# Fitting a helical minibinder to a receptor IPT/TIG domain

A protein surface that mixes hydrophobic side chains, exposed backbone and charged groups poses a chemical problem: a binder must cover the nonpolar parts without leaving polar groups stripped of water and unpaired. The site considered here was such a surface, on an IPT/TIG domain of the human macrophage-stimulating protein receptor.

Target sequence: PVLIAVQPLFGPRAGGTCLTLEGQSLSVGTSRAVLVNGTECLLARVSEGQLLCATPPGATVASVPLSLQVGGAQVPGSWTFQYR

Starting minibinder, 82 residues: SGAMSPRERRALRLFAALHAGTISFDEFDRRTDEEARRAVLRFLAEAQRLGVPVTREWIRSYDSPEEAARSLIERVRRKRAQ

Backbone model:
């Protein structure tokens, strides 16, 4: 799987930012998880090219890692999300 | 946005079932449509902004996904009134 874009890359610390993750082969395998600073962003849509979720609350104002795991393996990329 | 329609409430119950582990993503996708899934996303975003936590653990703390969804709707309604 390939992760091509994540938008937006920032949102309020309270959470609730609708994240759009775009890519290819995002629906392959039996499991996938989007993590924002290690906290799962529960998916409300999964398709081959798109994942949607709403960000969880952040502990602090900070730029934190954002990752996608498919089948337990991290999809390559160095994405960050800024809690403001 | 205001009250969820019956179709949107059903999709929220299915979202809760999905993350409770009682249905798969394939089943969730088959039993919902794009408009309803986006309404669920907007509702979840609002819940988070209002400080109503929506996590897998929270969903699984209820006796059923239907109860989790009902509780979420009620909590958001109460927060909106504050």

All structures and binding effects described here were predicted by a model, and none was measured experimentally.

In the starting design, binder F15 and H19 on helix 1 and F25 on helix 2 covered target L42, L43, A44 and V46. On helix 3, L41 lay against target C18, A44, L52, C53 and A54, while A45 and R49 met target G16. Salt bridges joined binder E34 to target R45 and binder R56 to target E40. Each variant was made from, and compared with, the best design so far, called the template.

## 1. V54L + R56Y

The V54L + R56Y variant ranked far worse than the starting design. Binder V54, in a loop, had only grazed target L42, whereas R56 on helix 4 had paired with target E40. Tyrosine cannot replace that positive charge, which suggested a cause, but the variant could not be placed reliably and its new contacts were unknown.

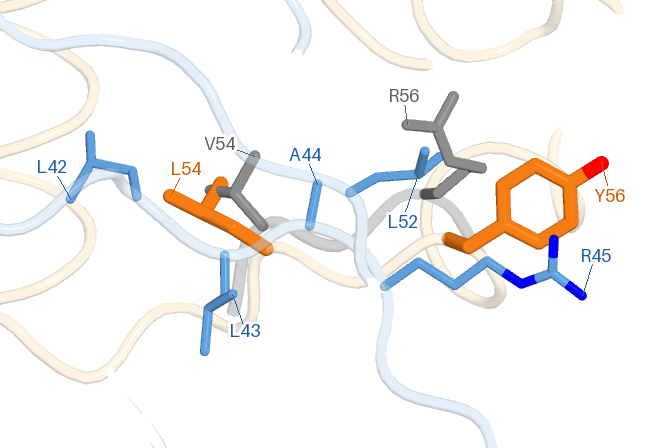
V54L and R56Y near target L42, L43 and A44, with the old binder laid onto the new pose, old side chains gray, new ones orange and target residues blue. Each close-up shows one of several predicted models, with close polar atoms joined by dashes; the discussion ignores those that don't recur across predictions.

## 2. F25H + A45D

Combining F25H with A45D was predicted to be severely damaging, and no dependable pose emerged. Binder F25 had covered target L43 and V46, and binder A45 had rested on target G16. Histidine may have been a poor substitute for the phenyl ring, or aspartate may have pressed a charge against the glycine loop.

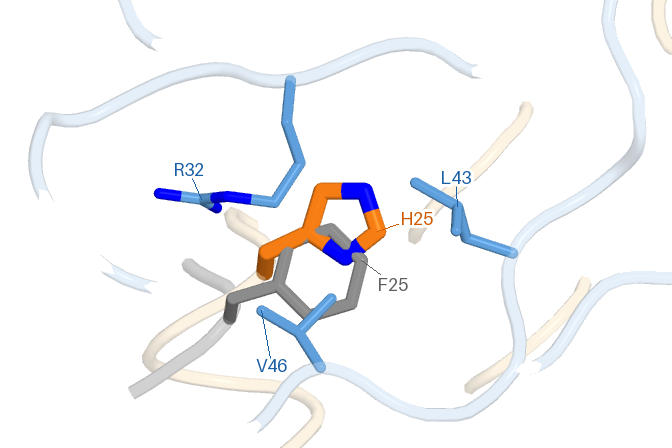
F25H beside target R32, L43 and V46.

## 3. L41V + Q48R

With L41V + Q48R, the design ranked worse. Both substitutions lay on helix 3. The shorter V41 still reached target C18, A44 and L52, but no longer C53 or A54. Where binder Q48 had made only glancing contacts, R48 lay against target G16, T55 and P56 and hydrogen-bonded to the backbone of A54 and T55. These additions apparently did not compensate for shortening the leucine.

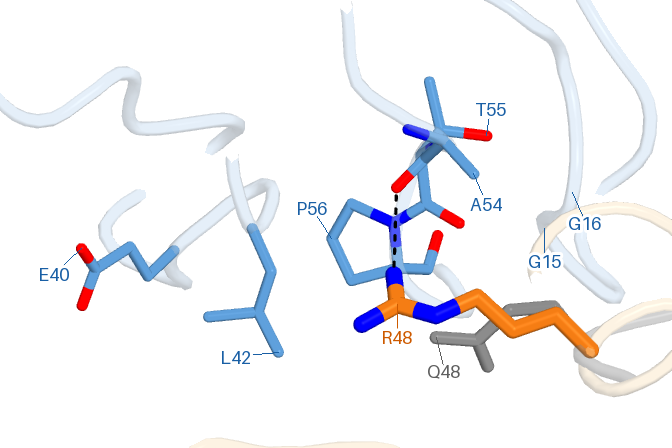
Q48R with target G16, A54, T55 and P56.

## 4. E34K + R37H + R38D

The helix 3 substitutions E34K + R37H + R38D were predicted to be damaging. Binder H37 lay against target R45, relieving a close approach of like charges, but K34 lost the salt bridge that E34 had made with that arginine. Binder D38 gave up only faint contacts with target Q50 and L52. Charge reversal at position 34 was a plausible cause, although it was not isolated and contacts also shifted elsewhere.

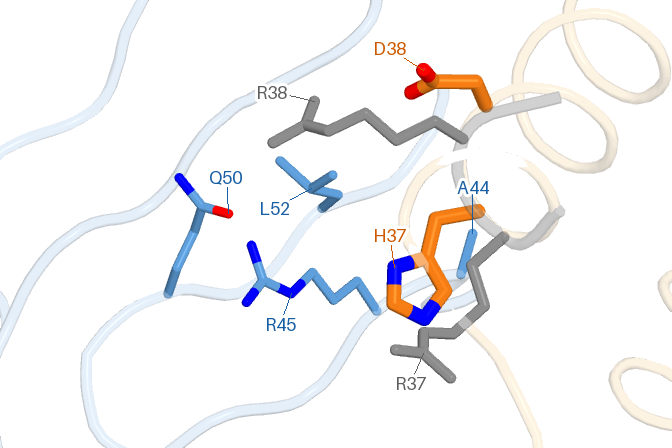
R37H and R38D near target R45, Q50 and L52.

## 5. L18M + A45Y

L18M + A45Y ranked far worse. On helix 1, binder M18 remained at the fringe of the interface near target L43. Binder Y45 touched target G16, as alanine had, and new contacts appeared elsewhere, so the contacts did not explain the result. Possibly a bulky ring fitted poorly where the helix approached the target backbone.

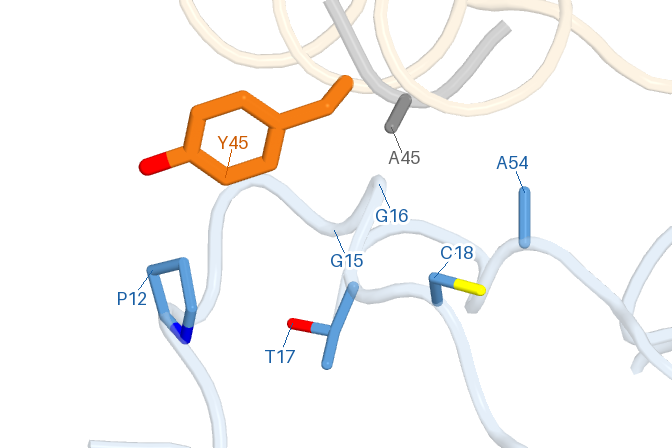
A45Y beside target G15, G16, T17 and C18.

## 6. D29N + D63A

The D29N + D63A variant ranked better and became the template. Binder D29 on helix 2 had lacked a stable target partner, whereas N29 hydrogen-bonded to the backbone of target V46. Unlike a carboxylate, an amide can donate a hydrogen bond, and it is less costly to remove from water. This offered a likely explanation, although D63A, in a loop with no lasting target contact, may also have contributed.

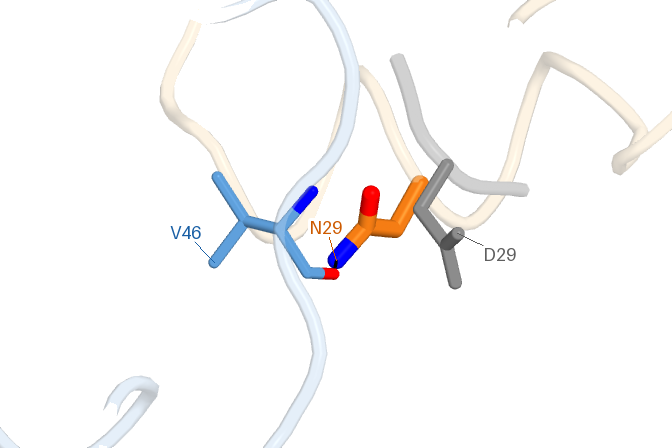
D29N next to target V46.

## 7. F25E

F25E alone was predicted to be tolerated, ranking about level with the template, and was not retained. The glutamate kept contact with target V46, left L43 and formed a salt bridge with target R32. An ion pair thus appeared to replace hydrophobic contact at roughly equal value.

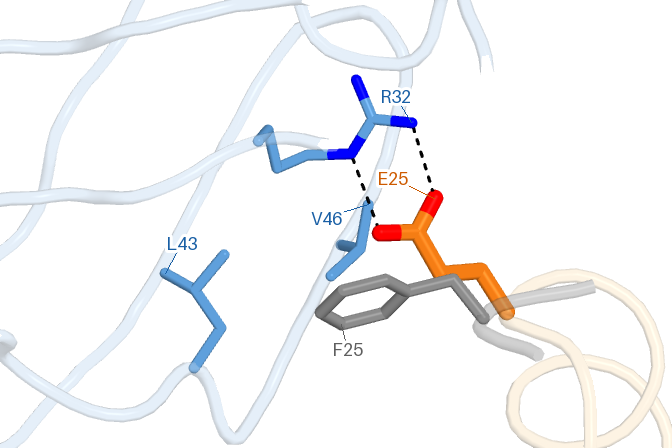
F25E with target R32, L43 and V46.

## 8. F15W + L18F + N29W

Introducing F15W + L18F + N29W made the design rank far worse, with no trustworthy placement on the target. Binder F15 had covered target L42 and A44, L18 had brushed target L43, and N29 had bonded to the backbone of target V46. Every replacement was larger, so crowding was a reasonable inference, though no single substitution could be blamed.

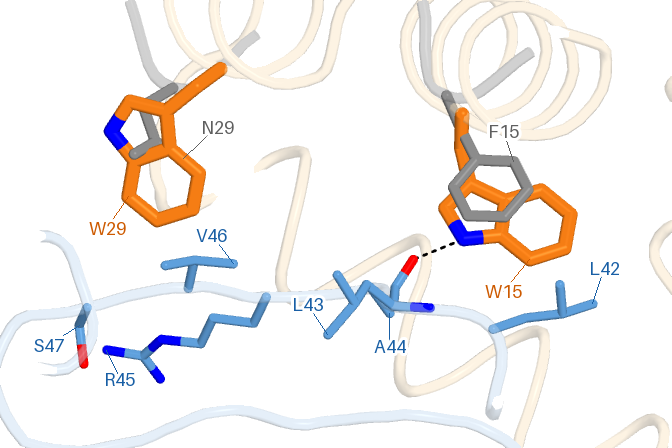
F15W and N29W along target residues L42 to S47.

## 9. N29E + R56Q

N29E + R56Q was predicted to be highly damaging and left the binding pose uncertain. A charged glutamate side chain could not donate a hydrogen bond to the backbone of target V46, and neutral glutamine could not form a salt bridge with target E40. Either change, or both, might have accounted for the decline.

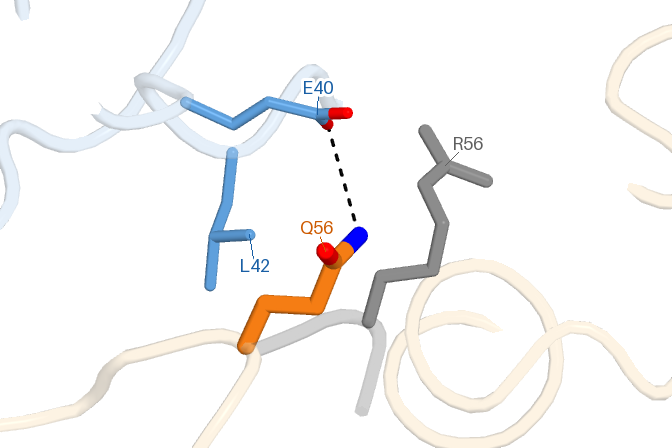
R56Q near target E40 and L42.

## 10. L41V

On its own, L41V ranked far worse. Binder V41 retained target C18, L52 and A54 but lost A44 and C53, and binder R49 lost its hydrogen bond to the backbone of target G16. This variant isolated a substitution from variant 3. The hydrophobic patch appeared to need the reach of leucine, and the lower helix propensity of valine may have added to the cost.

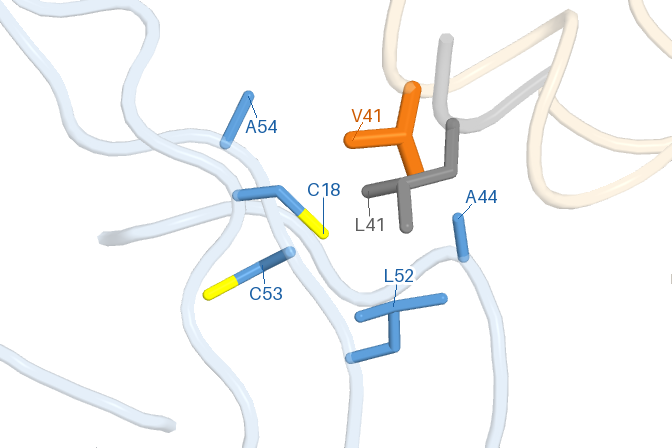
L41V against target C18, A44, L52, C53 and A54.

## 11. L44V + R75A

L44V + R75A was predicted to be advantageous, and both substitutions entered the template. Binder L44 on helix 3 had lightly touched target A44 and A54, while V44 grazed only A54. Binder position 75, on helix 5, had no persistent target contact before or after. The contacts gave no explanation for the gain.

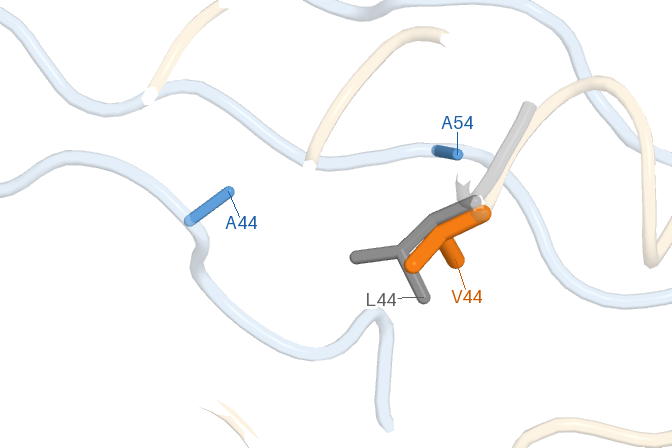
Binder L44V near target A44 and A54.

## 12. H19D + R56N

The pair H19D + R56N ranked far worse and yielded no reliable complex. Binder H19 had lain against target L42 and L43 while hydrogen-bonding to the L43 backbone. Aspartate seemed ill suited to those nonpolar neighbors, but R56N also removed the charge that paired with target E40, so the effects could not be separated.

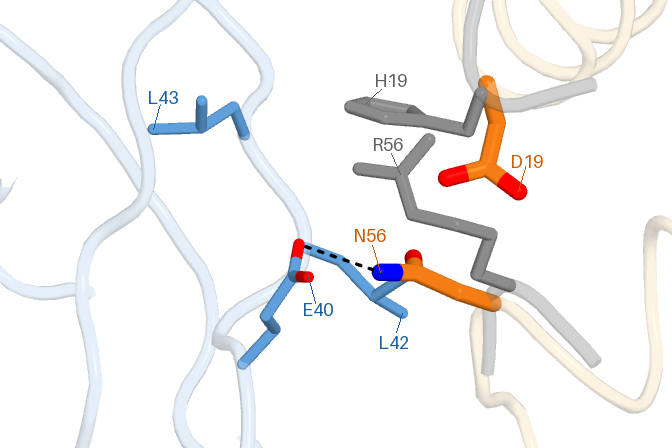
H19D and R56N with target E40, L42 and L43.

## 13. F15M + R56H

For F15M + R56H, the predicted effect was strongly damaging, and the pose was unresolved. Flexible methionine replaced the ring that had covered target L42 and A44, while a shorter, mostly neutral histidine replaced the partner of target E40. Every variant lacking binder R56 had lost a reliable pose. This pattern pointed to the arginine, although it was never changed alone.

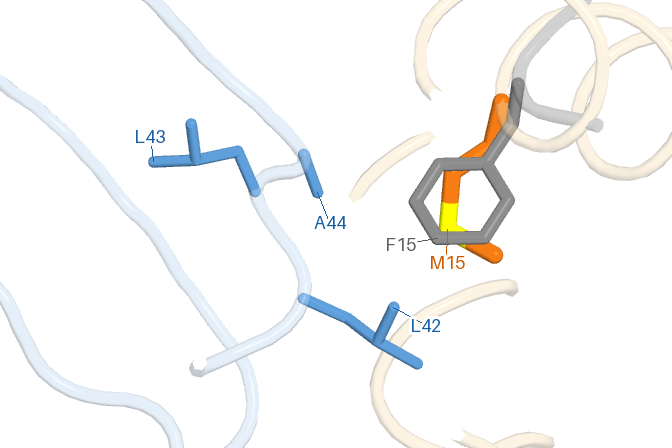
F15M beside target L42, L43 and A44.

## 14. F25E

Repeated on the template that now carried L44V + R75A, F25E ranked slightly better and was kept. Binder F25 had here touched target R32, L43 and V46, and E25 again exchanged the L43 contact for a salt bridge with R32. Binder R38 also settled against target L52. Together with variant 7, this suggested a nearly even trade that could tip with the surrounding sequence.

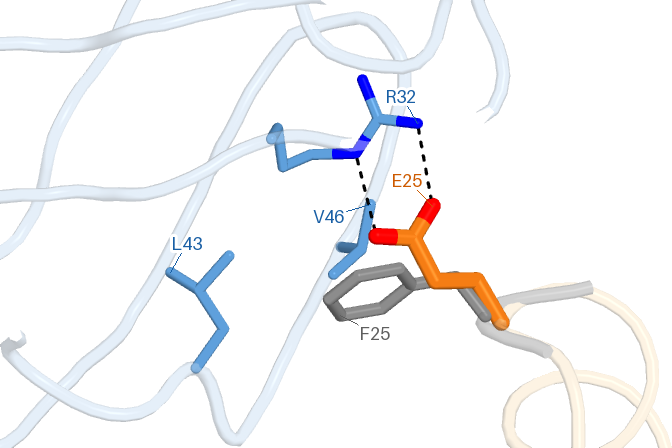
F25E among target R32, L43 and V46.

## 15. H19Q + E25M

H19Q + E25M ranked far worse than the new template. Binder Q19 preserved the hydrogen bond to the backbone of target L43 but no longer nestled against that residue. Binder M25 reached target L43, R45 and V46 at the expense of the R32 salt bridge, and binder F15, E34 and R37 each lost some packing. Because nonpolar phenylalanine had served nearly as well as glutamate at position 25, loss of the histidine ring was a plausible but unproven cause.

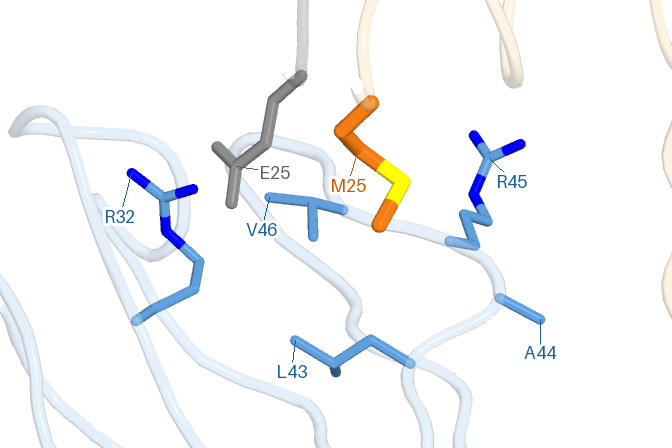
E25M with target R32, L43, R45 and V46.

## 16. R38D + Q48I + S71A

The R38D + Q48I + S71A variant ranked better and became the template. Where binder Q48 had only skimmed the surface, I48 fitted against target G15, G16, A54 and P57. Binder D38 lost the contact of R38 with target L52, and position 71 on helix 5 had no stable target contact in either form. Nonpolar packing by isoleucine was the most visible explanation, though it was not tested separately. R38D, also present in variant 4, was evidently compatible with an improvement.

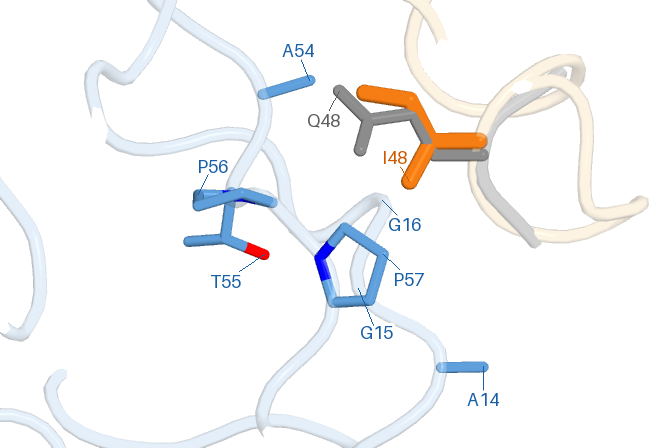
Q48I against target G15, G16, A54 and P57.

## What the target wants from a binder

Variant 16 was the best design overall and ranked far better than the start. It carried F25E + D29N + R38D + L44V + Q48I + D63A + S71A + R75A, and its interface was predicted with confidence.

Final sequence: SGAMSPRERRALRLFAALHAGTISEDEFNRRTDEEARDAVLRFVAEAIRLGVPVTREWIRSYASPEEAARALIEAVRRKRAQ

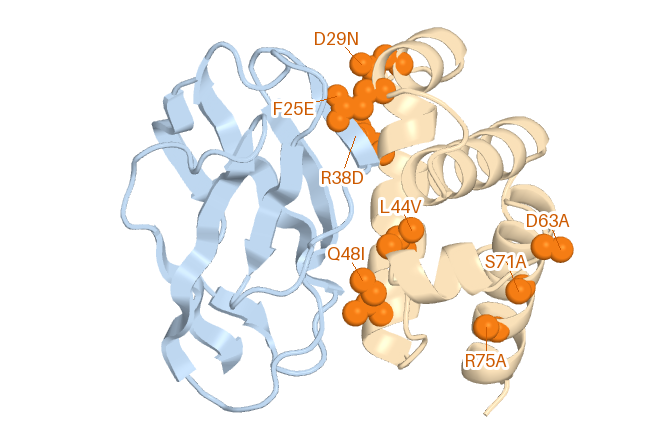
The whole final complex, with the target pale blue, the binder pale orange and side chains that differ from the start as orange spheres.

The predictions favored leucine at binder position 41, covering the patch around target C18 and L52. This was the clearest preference shown by a single substitution. Evidence from combined substitutions supported binder F15 and H19 over target L42 and L43, a small residue at binder position 45 against target G16, and isoleucine at 48 beside the same loop.

Around this packing, the favored designs placed a neutral amide at binder position 29 against the backbone of target V46, and R49 against the backbone of target G16. They also matched charges, pairing binder E34 with target R45, binder R56 with target E40 and, for at most a slight predicted gain, binder E25 with target R32.

The predictions disfavored shortening binder L41 to valine. They also disfavored combinations that replaced binder F15, H19 or R56, reversed the charge of E34, or put bulk or negative charge at binder positions 29 or 45.